# Shaping a nanobody against a bacterial nucleotidyltransferase

Target, a bacterial nucleotidyltransferase or one domain of it: MERLRLRYTDAKRALDTLKEILEKPFSIVVRDATIQRFEYTFEALWKFLKEYLKEQEGIISNSPKTCFRDAFSAGLLSEEEAVKFLEMTDDRNMTAHTYNENVAQILYKRINEHSVFMERLMQNIEKKWKLQG

Starting nanobody (VHH): EVQLAESGGGLVEPGGSLRLSCAASGRTSGIDLMGWGRQAPGKQRELVATINSDGYALYVDSVKGRFTISRDNAKNTVYLQMNSLKPEDTAVYYCNALEIRGPGGQSESWGQGTQVTVSS

In silico complex, binder last:
Amino acid sequence: MERLRLRYTDAKRALDTLKEILEKPFSIVVRDATIQRFEYTFEALWKFLKEYLKEQEGIISNSPKTCFRDAFSAGLLSEEEAVKFLEMTDDRNMTAHTYNENVAQILYKRINEHSVFMERLMQNIEKKWKLQG
Amino acid sequence: EVQLAESGGGLVEPGGSLRLSCAASGRTSGIDLMGWGRQAPGKQRELVATINSDGYALYVDSVKGRFTISRDNAKNTVYLQMNSLKPEDTAVYYCNALEIRGPGGQSESWGQGTQVTVSS
């Protein structure tokens, strides 16, 4: 329970920083910061989902893609949403290559949509998980 | 130097499929990303898809779900499976390789191109 609450707080704060930078006009600095915030938000979110599935659903998931498939099975994601999270996982893995400007630009253009799906997943978990106090 | 040889282009009807291949030769040891760009008449060349040595791929939105990039590291070969082709996919398709040359350095190579034409 304490670990789940810590994971929730980390994911929520990370997503807030990502949403904040997404409101800023484009610059190379903003693009690179947006990609970095996407990276750590993705990591915080899937680790929160992993802990939630373990504690509240009795499901053990050992990778981001397995977590998102299990989230679909647990009713936290629609089929369409699960596909988007699998694609998001591939984008996360490609962030290691943003030294290439084309890779950085493609990823940057997709992060706003990713943030919308991240927000939906957080809301779906919150509805199923009654936060006390 | 890296040399890139594309093949598999052609004429196809809308809704059809093509598979492009590109073999890299020469000084291939530093290649990090392989991929495909395309240039339609009167347009700038654009990256279409790229894949790293671990097999993770990135696509532009206009081809996502229709095109699949894959890579054979042992053969230094990249493939592009193009399904559900549309007239707007008509372009010269160029193979691309990105080499890392140490701190802060990179080198990009392009092939000679293969024509893909989608028309009824």
């Amino acid at each position: 329970m304490e670990r789940l609450r810590l994971r929730y707080t980390d994911a929520k704060r990370a997503l807030d920083t990502l949403k904040e930078i997404l409101e800023k006009p484009f610059s190379i600095v903003v693009r690179d910061a947006t990609i970095q915030r996407f990276e750590y938000t993705f990591e915080a979110l899937w680790k929160f989902l992993k802990e939630y599935l373990k504690e509240q659903e009795g499901i053990i998931s050992n990778s981001p893609k397995t977590c998102f498939r299990d989230a679909f099975s647990a009713g936290l994601l629609s089929e369409e949403e699960a596909v988007k999270f699998l694609e998001m996982t591939d984008d996360r893995n490609m962030t290691a290559h943003t030294y290439n400007e084309n890779v950085a630009q493609i990823l940057y253009k997709r992060i706003n949509e990713h943030s919308v799906f991240m927000e939906r997943l957080m809301q779906n978990i919150e509805k199923k998980w009654k936060l006390q106090g | 130097e890296v040399q890139l040889a594309e093949s598999g282009g052609g004429l196809v009807e809308p809704g059809g499929s093509l598979r492009l291949s590109c073999a890299a030769s020469g000084r291939t040891s530093g290649i990090d990303l392989m991929g495909w760009g395309r240039q339609a008449p009167g347009k700038q060349r654009e990256l279409v898809a790229t894949i790293n040595s671990d097999g993770y791929a990135l696509y532009v939105d206009s081809v996502k779900g229709r095109f699949t990039i894959s890579r054979d590291n042992a053969k230094n070969t990249v493939y592009l499976q193009m399904n559900s082709l549309k007239p707007e996919d008509t372009a010269v398709y160029y193979c691309n390789a990105l080499e890392i040359r140490g701190p802060g350095g990179q080198s990009e190579s392009w092939g000679q191109g293969t024509q893909v034409t989608v028309s009824s």

The site is mostly helical. The target offers a hydrophobic patch (Met94, Val103, Ile106, Leu107), the ring of His97, the charges of Glu87 and Arg110, and a loop bearing Tyr99 and Asn100. Each chain is numbered sequentially, without an antibody numbering scheme. All structures and outcomes here are computed, not measured.

Each round modifies the running best, initially the starting nanobody.

## The CDRs across the site

Round 1. What happens with D32S and L33S in CDR1, plus Y56F and L58F in CDR2? Binder Asp32 hydrogen-bonds to target His97 and Tyr99, Leu33 rests on target His97, Tyr56 meets target Asn93 and Met94, and Leu58 covers the hydrophobic patch.

Prediction: The variant greatly underperforms in silico and is dropped. No reliable pose emerges, so its contacts are unknown. The serines may give up too much contact, or the ring at 58 may fit poorly, but these effects cannot be separated.

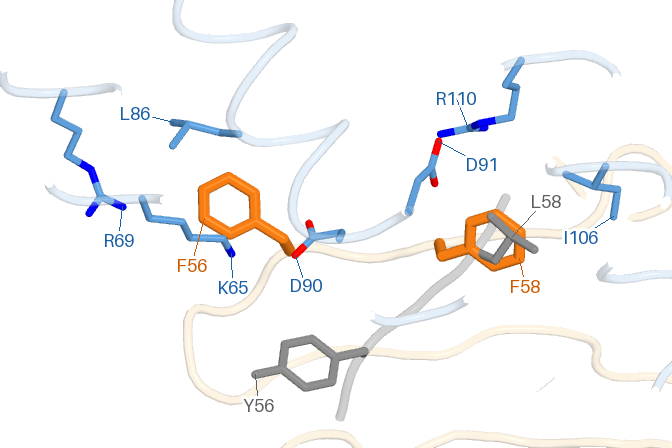
L58F and Y56F with target residues including Asp90, Ile106 and Arg110; old side chains are gray, new ones orange and target residues blue. The close-ups each come from a single predicted structure, whose polar contacts are dashed; the text goes by what most predictions agree on, which may be fewer bonds.

Round 2. How do S53R and A57L in CDR2 fare with L98N and Q106Y in CDR3? Binder Ser53 has no steady contact, and Ala57 grazes target Asp90 and Met94. Binder Leu98 lies against target Tyr99 and Asn100, and Gln106 against that same tyrosine.

Prediction: The predicted effect is positive, and all four substitutions enter the running best. Binder Asn98 keeps its contact with target Tyr99 and gains a hydrogen bond to target Asn100, while Tyr106 sits against Tyr99. Binder Arg53 and Leu57 add no contacts, and framework Val60 leaves target Ile106. An amide partner and an aromatic ring plausibly suit the target loop, though neither is tested alone.

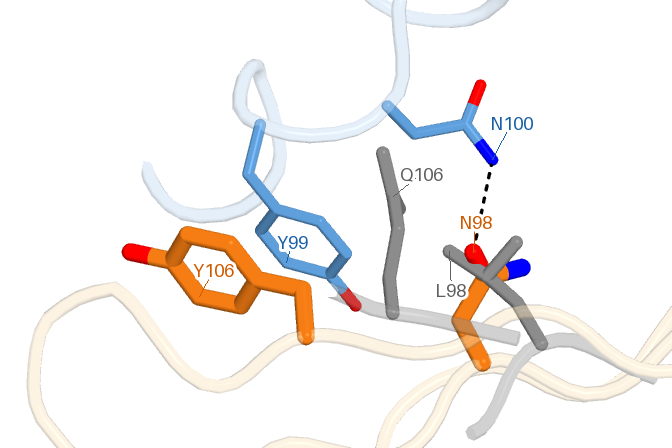
L98N and Q106Y with target Tyr99 and Asn100.

Round 3. What follows from L58W with Y106M? Binder Leu58 occupies the hydrophobic patch, and Tyr106 contacts target Tyr99.

Prediction: This pair is far inferior by the score and is discarded. The nanobody cannot be placed with confidence. Tryptophan may crowd the patch, and methionine gives up an aromatic contact; either could contribute.

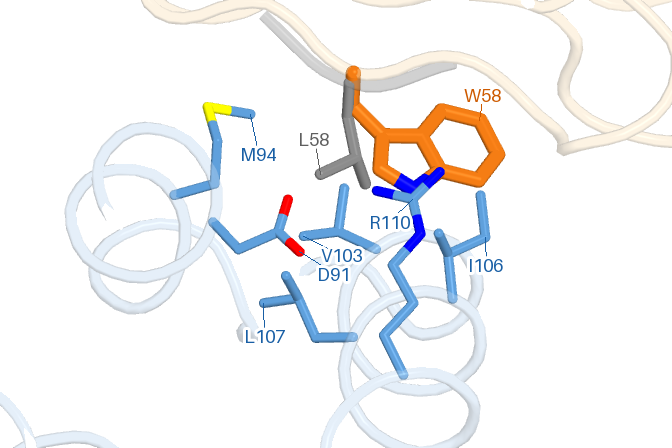
L58W overlaid on the earlier pose, with target Met94, Val103, Ile106 and Leu107.

## Around target Arg110 and Tyr99

Round 4. Does Y59F, which removes a hydroxyl in CDR2, matter? Binder Tyr59 hydrogen-bonds to target Arg110 through its backbone.

Prediction: The substitution is predicted to destabilize the complex and is not kept. The backbone bond persists, and binder framework Leu47 gains contact with target Ile106, so the contacts do not explain the loss.

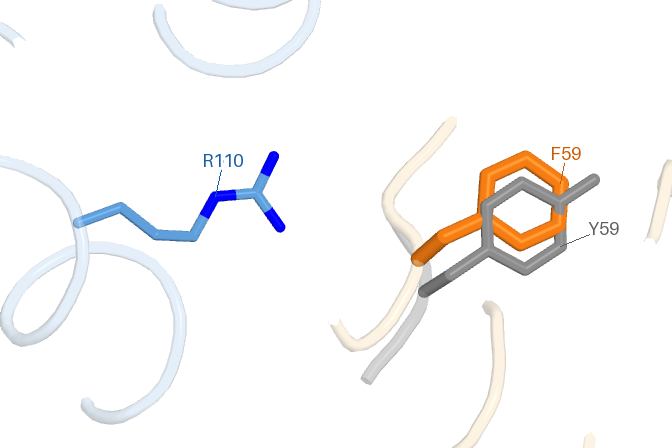
Y59F with target Arg110.

Round 5. What about Y59L together with D32L? Binder Tyr59 makes that backbone bond, while Asp32 hydrogen-bonds to target His97 and Tyr99.

Prediction: The pair outperforms the running best in silico and is carried forward. Binder Leu32 trades the hydrogen bonds for packing against target Tyr99, and Leu59 retains the backbone bond. Binder Val60 regains target Ile106, while binder Ile100 loses target Tyr99. Leucine may be cheaper than a carboxylate to bury beside a ring, but the credit could belong to either substitution.

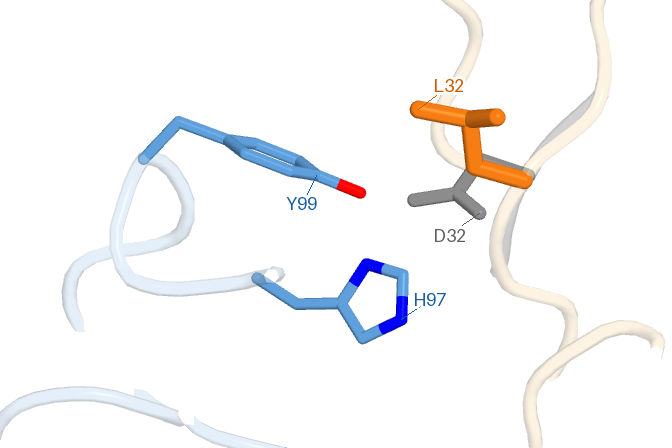
D32L with target His97 and Tyr99.

Round 6. How does Y106N affect the complex? The ring of binder Tyr106 lies against target Tyr99.

Prediction: The predicted effect is negative, so tyrosine stays. Binder Asn106 still reaches target Tyr99, but a small amide probably offers it less surface than an aromatic ring does.

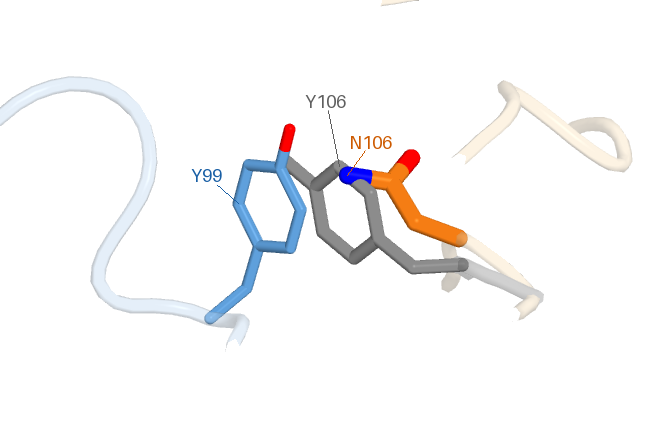
Y106N with target Tyr99.

## The hydrophobic patch, His97 and the adjoining target loop

Round 7. What do L58M and N98D do together? Binder Leu58 sits on the hydrophobic patch, while Asn98 touches target Tyr99 and hydrogen-bonds to target Asn100.

Prediction: They are predicted to destabilize the complex severely, and neither is kept. There is no dependable pose to inspect. Methionine lacks leucine's branched shape, and aspartate replaces a hydrogen-bond donor with a negative charge, so both are possible causes.

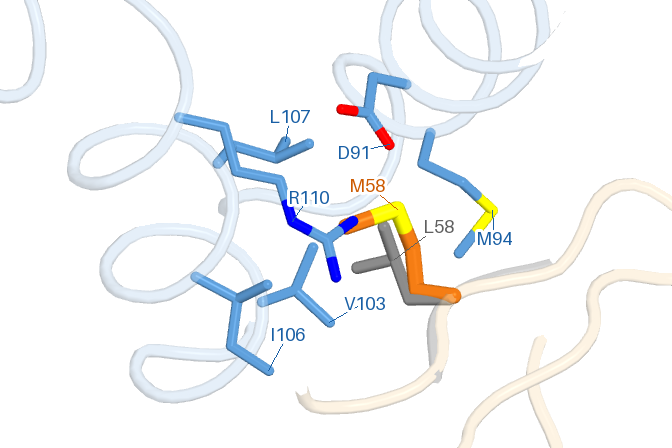
L58M overlaid on the earlier pose, with target Met94, Val103, Ile106 and Leu107.

Round 8. What is the effect of L33K alone? In CDR1, binder Leu33 leans on target His97.

Prediction: Lysine underperforms by a wide margin in silico, and leucine remains. This single change leaves the binding pose uncertain. A likely reason is that the spot beside target His97 suits a compact nonpolar group better than a long, charged one.

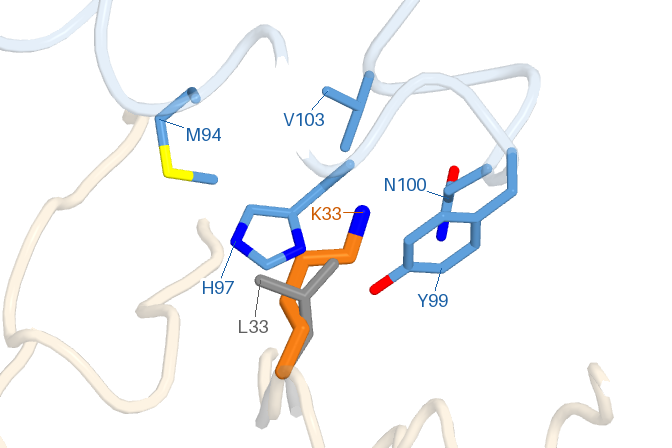
L33K overlaid on the earlier pose, with target Met94, His97 and Tyr99.

Round 9. What if L57A and Y106Q restore two starting residues? Binder Leu57 brushes target Asp90 and Met94, and Tyr106 meets target Tyr99.

Prediction: The predicted effect is strongly negative, and the running best stands. Binder Ala57 grazes only target Met94. Binder Gln106 still contacts target Tyr99, but Asn98 no longer does. Losing the ring probably contributes, as in round 6, although the smaller side chain at 57 may also matter.

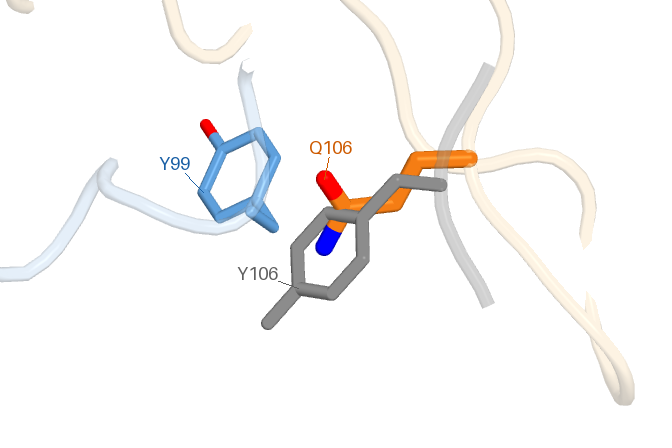
Y106Q with target Tyr99.

## The margins of the interface

Round 10. Does I100Q in CDR3 make a difference? Binder Ile100 now has no consistent contact with the target.

Prediction: The variant is superior by the score and becomes the running best. Binder Gln100 has no steady partner either, so contacts offer no explanation. A polar side chain may simply suit this position if it faces solvent.

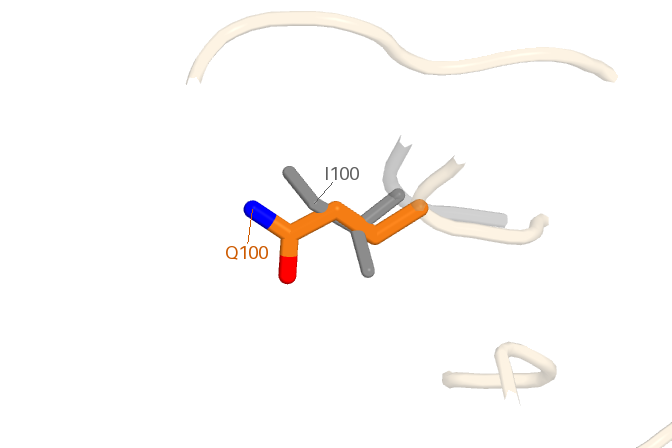
I100Q, with no target residue near enough to be drawn.

Round 11. What comes of T50S, which removes a methyl group in CDR2? Binder Thr50 lightly touches target Met94 and Val103.

Prediction: The two designs are about level by the score, and threonine is retained. Binder Ser50 skims only target Met94, suggesting that the faint contact with Val103 counts for little.

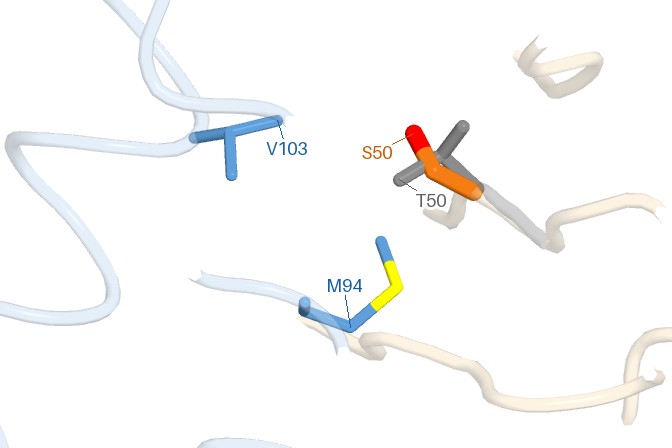
T50S with target Met94 and Val103.

## CDR2 and the target's helical face

Round 12. How does Y56M fare with E108Q in CDR3? Binder Tyr56 now lies against target Asp90 and Asn93, while Glu108 just reaches target Asn100.

Prediction: The pair underperforms in silico and is set aside. Binder Met56 keeps target Asn93 but loses Asp90, and Gln108 still grazes target Asn100. Binder framework Lys64 is no longer close to the like charge of target Lys84. Reduced coverage of the helix may outweigh that relief, though the charge removed at 108 could also play a part.

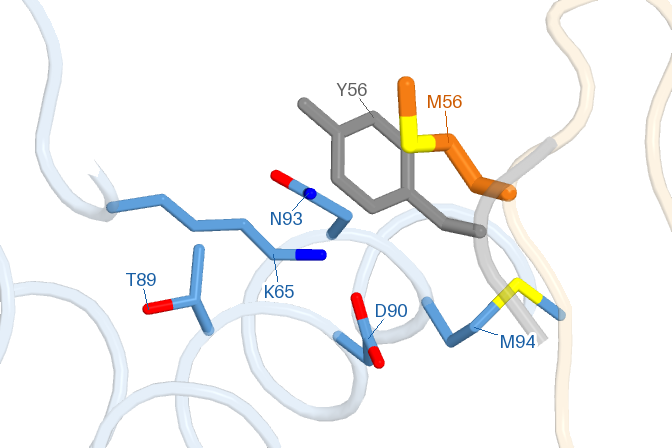
Y56M with target Asp90, Asn93 and Met94.

Round 13. What results from combining N52S, L57V, Y106H and E108K? Binder Asn52 both touches and hydrogen-bonds to target His97, and Tyr106 contacts target Tyr99. Binder Leu57 skims target Asp90 and Met94, as Glu108 does target Asn100.

Prediction: The combination is inferior by the score, leaving the running best unchanged. Binder Ser52 touches target His97 without the hydrogen bond. Binder Val57 and His106 keep their predecessors' partners, Lys108 grazes target Asn100 and Asn102, and Lys64 again moves away from target Lys84. The missing hydrogen bond is a plausible cause, but no substitution is isolated.

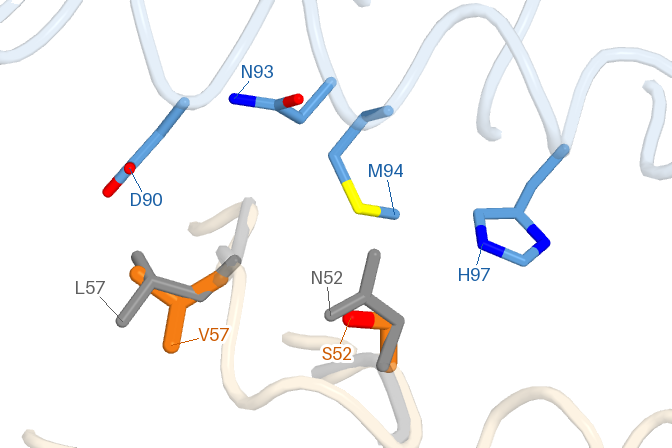
N52S and L57V with target Asp90, Asn93, Met94 and His97.

Round 14. How does the complex respond to L33Y and L57N? Binder Leu33 rests on target His97, and Leu57 has glancing contact with target Asp90 and Met94.

Prediction: A large destabilization is predicted, so both leucines stay. No trustworthy pose is found. Tyrosine may be too bulky at 33, consistent with a preference for a compact nonpolar residue there, but asparagine at 57 may share the blame.

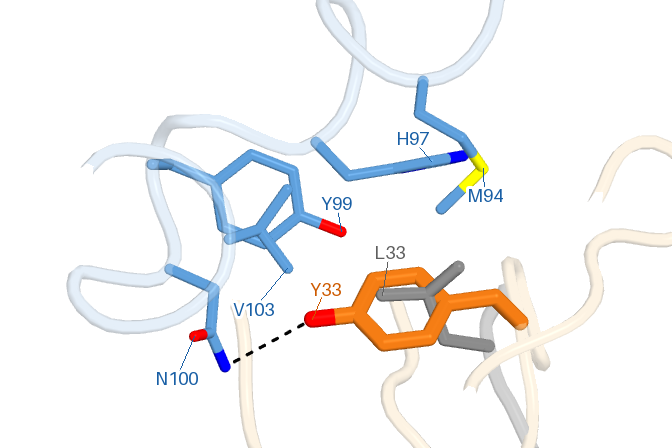
L33Y with target Met94, His97 and Tyr99.

Round 15. What happens when Y56F accompanies L58W? Binder Tyr56 contacts target Asp90 and Asn93, and Leu58 spans the hydrophobic patch.

Prediction: The variant is far inferior by the score and is not adopted. Its placement on the target is unresolved. Every variant that replaces binder Leu58 behaves this way, which suggests that the patch prefers leucine's shape. Each also carries other changes, however, here the loss of the hydroxyl at 56.

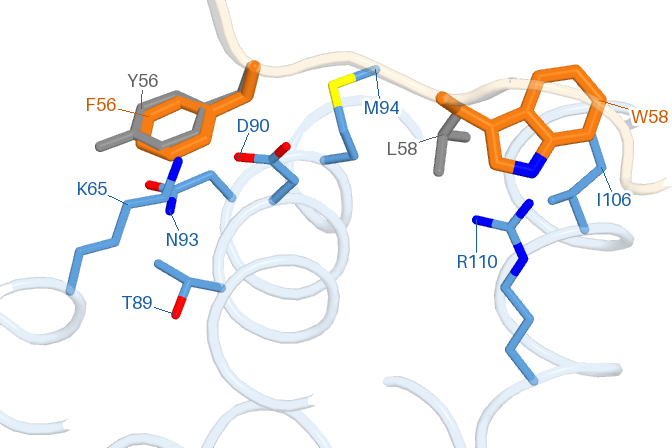
L58W and Y56F overlaid on the earlier pose, with target Asp90, Asn93, Met94 and Ile106.

## The whole interface

The overall best is the design from round 10, carrying D32L, S53R, A57L, Y59L, L98N, I100Q and Q106Y. It greatly outperforms the starting nanobody in silico, and its interface is predicted with confidence.

Final nanobody: EVQLAESGGGLVEPGGSLRLSCAASGRTSGILLMGWGRQAPGKQRELVATINRDGYLLLVDSVKGRFTISRDNAKNTVYLQMNSLKPEDTAVYYCNANEQRGPGGYSESWGQGTQVTVSS

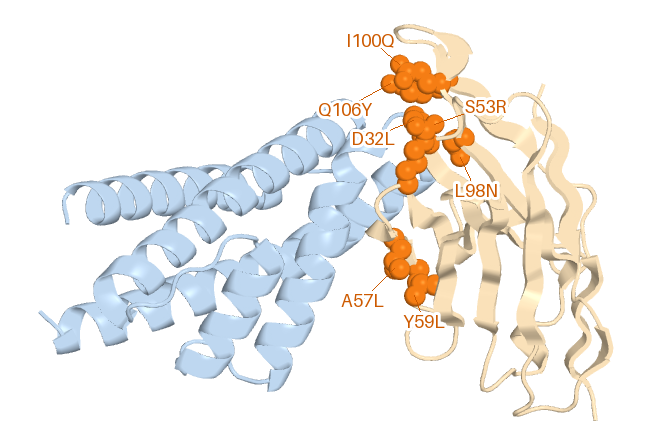
The final complex, with the target pale blue, the binder pale orange and side chains that differ from the start as orange spheres.

The predictions favor leucine at binder position 58 on the hydrophobic patch and at 33 against target His97. Nearby, they favor binder Asn52 as a hydrogen-bond partner for that histidine and Tyr56 across target Asp90 and Asn93. Around target Tyr99, the preferred binder combination is aromatic Tyr106, nonpolar Leu32 and neutral Asn98, whose amide can bond to target Asn100.

The modelled interface also includes salt bridges from binder Asp61 to target Arg110 and from binder Lys64 to target Glu87, neither tested by substitution, and a backbone bond from binder Leu59 to target Arg110. Glutamine is favored over isoleucine at binder position 100 despite making no steady contact.

The clearest things to avoid in the binder, by these predictions, are lysine at 33 and an amide in place of the ring at 106. Replacing Leu58, shortening Asn52, changing Tyr56 or putting an acid at 98 also looks unfavorable, although that evidence comes only from combined substitutions.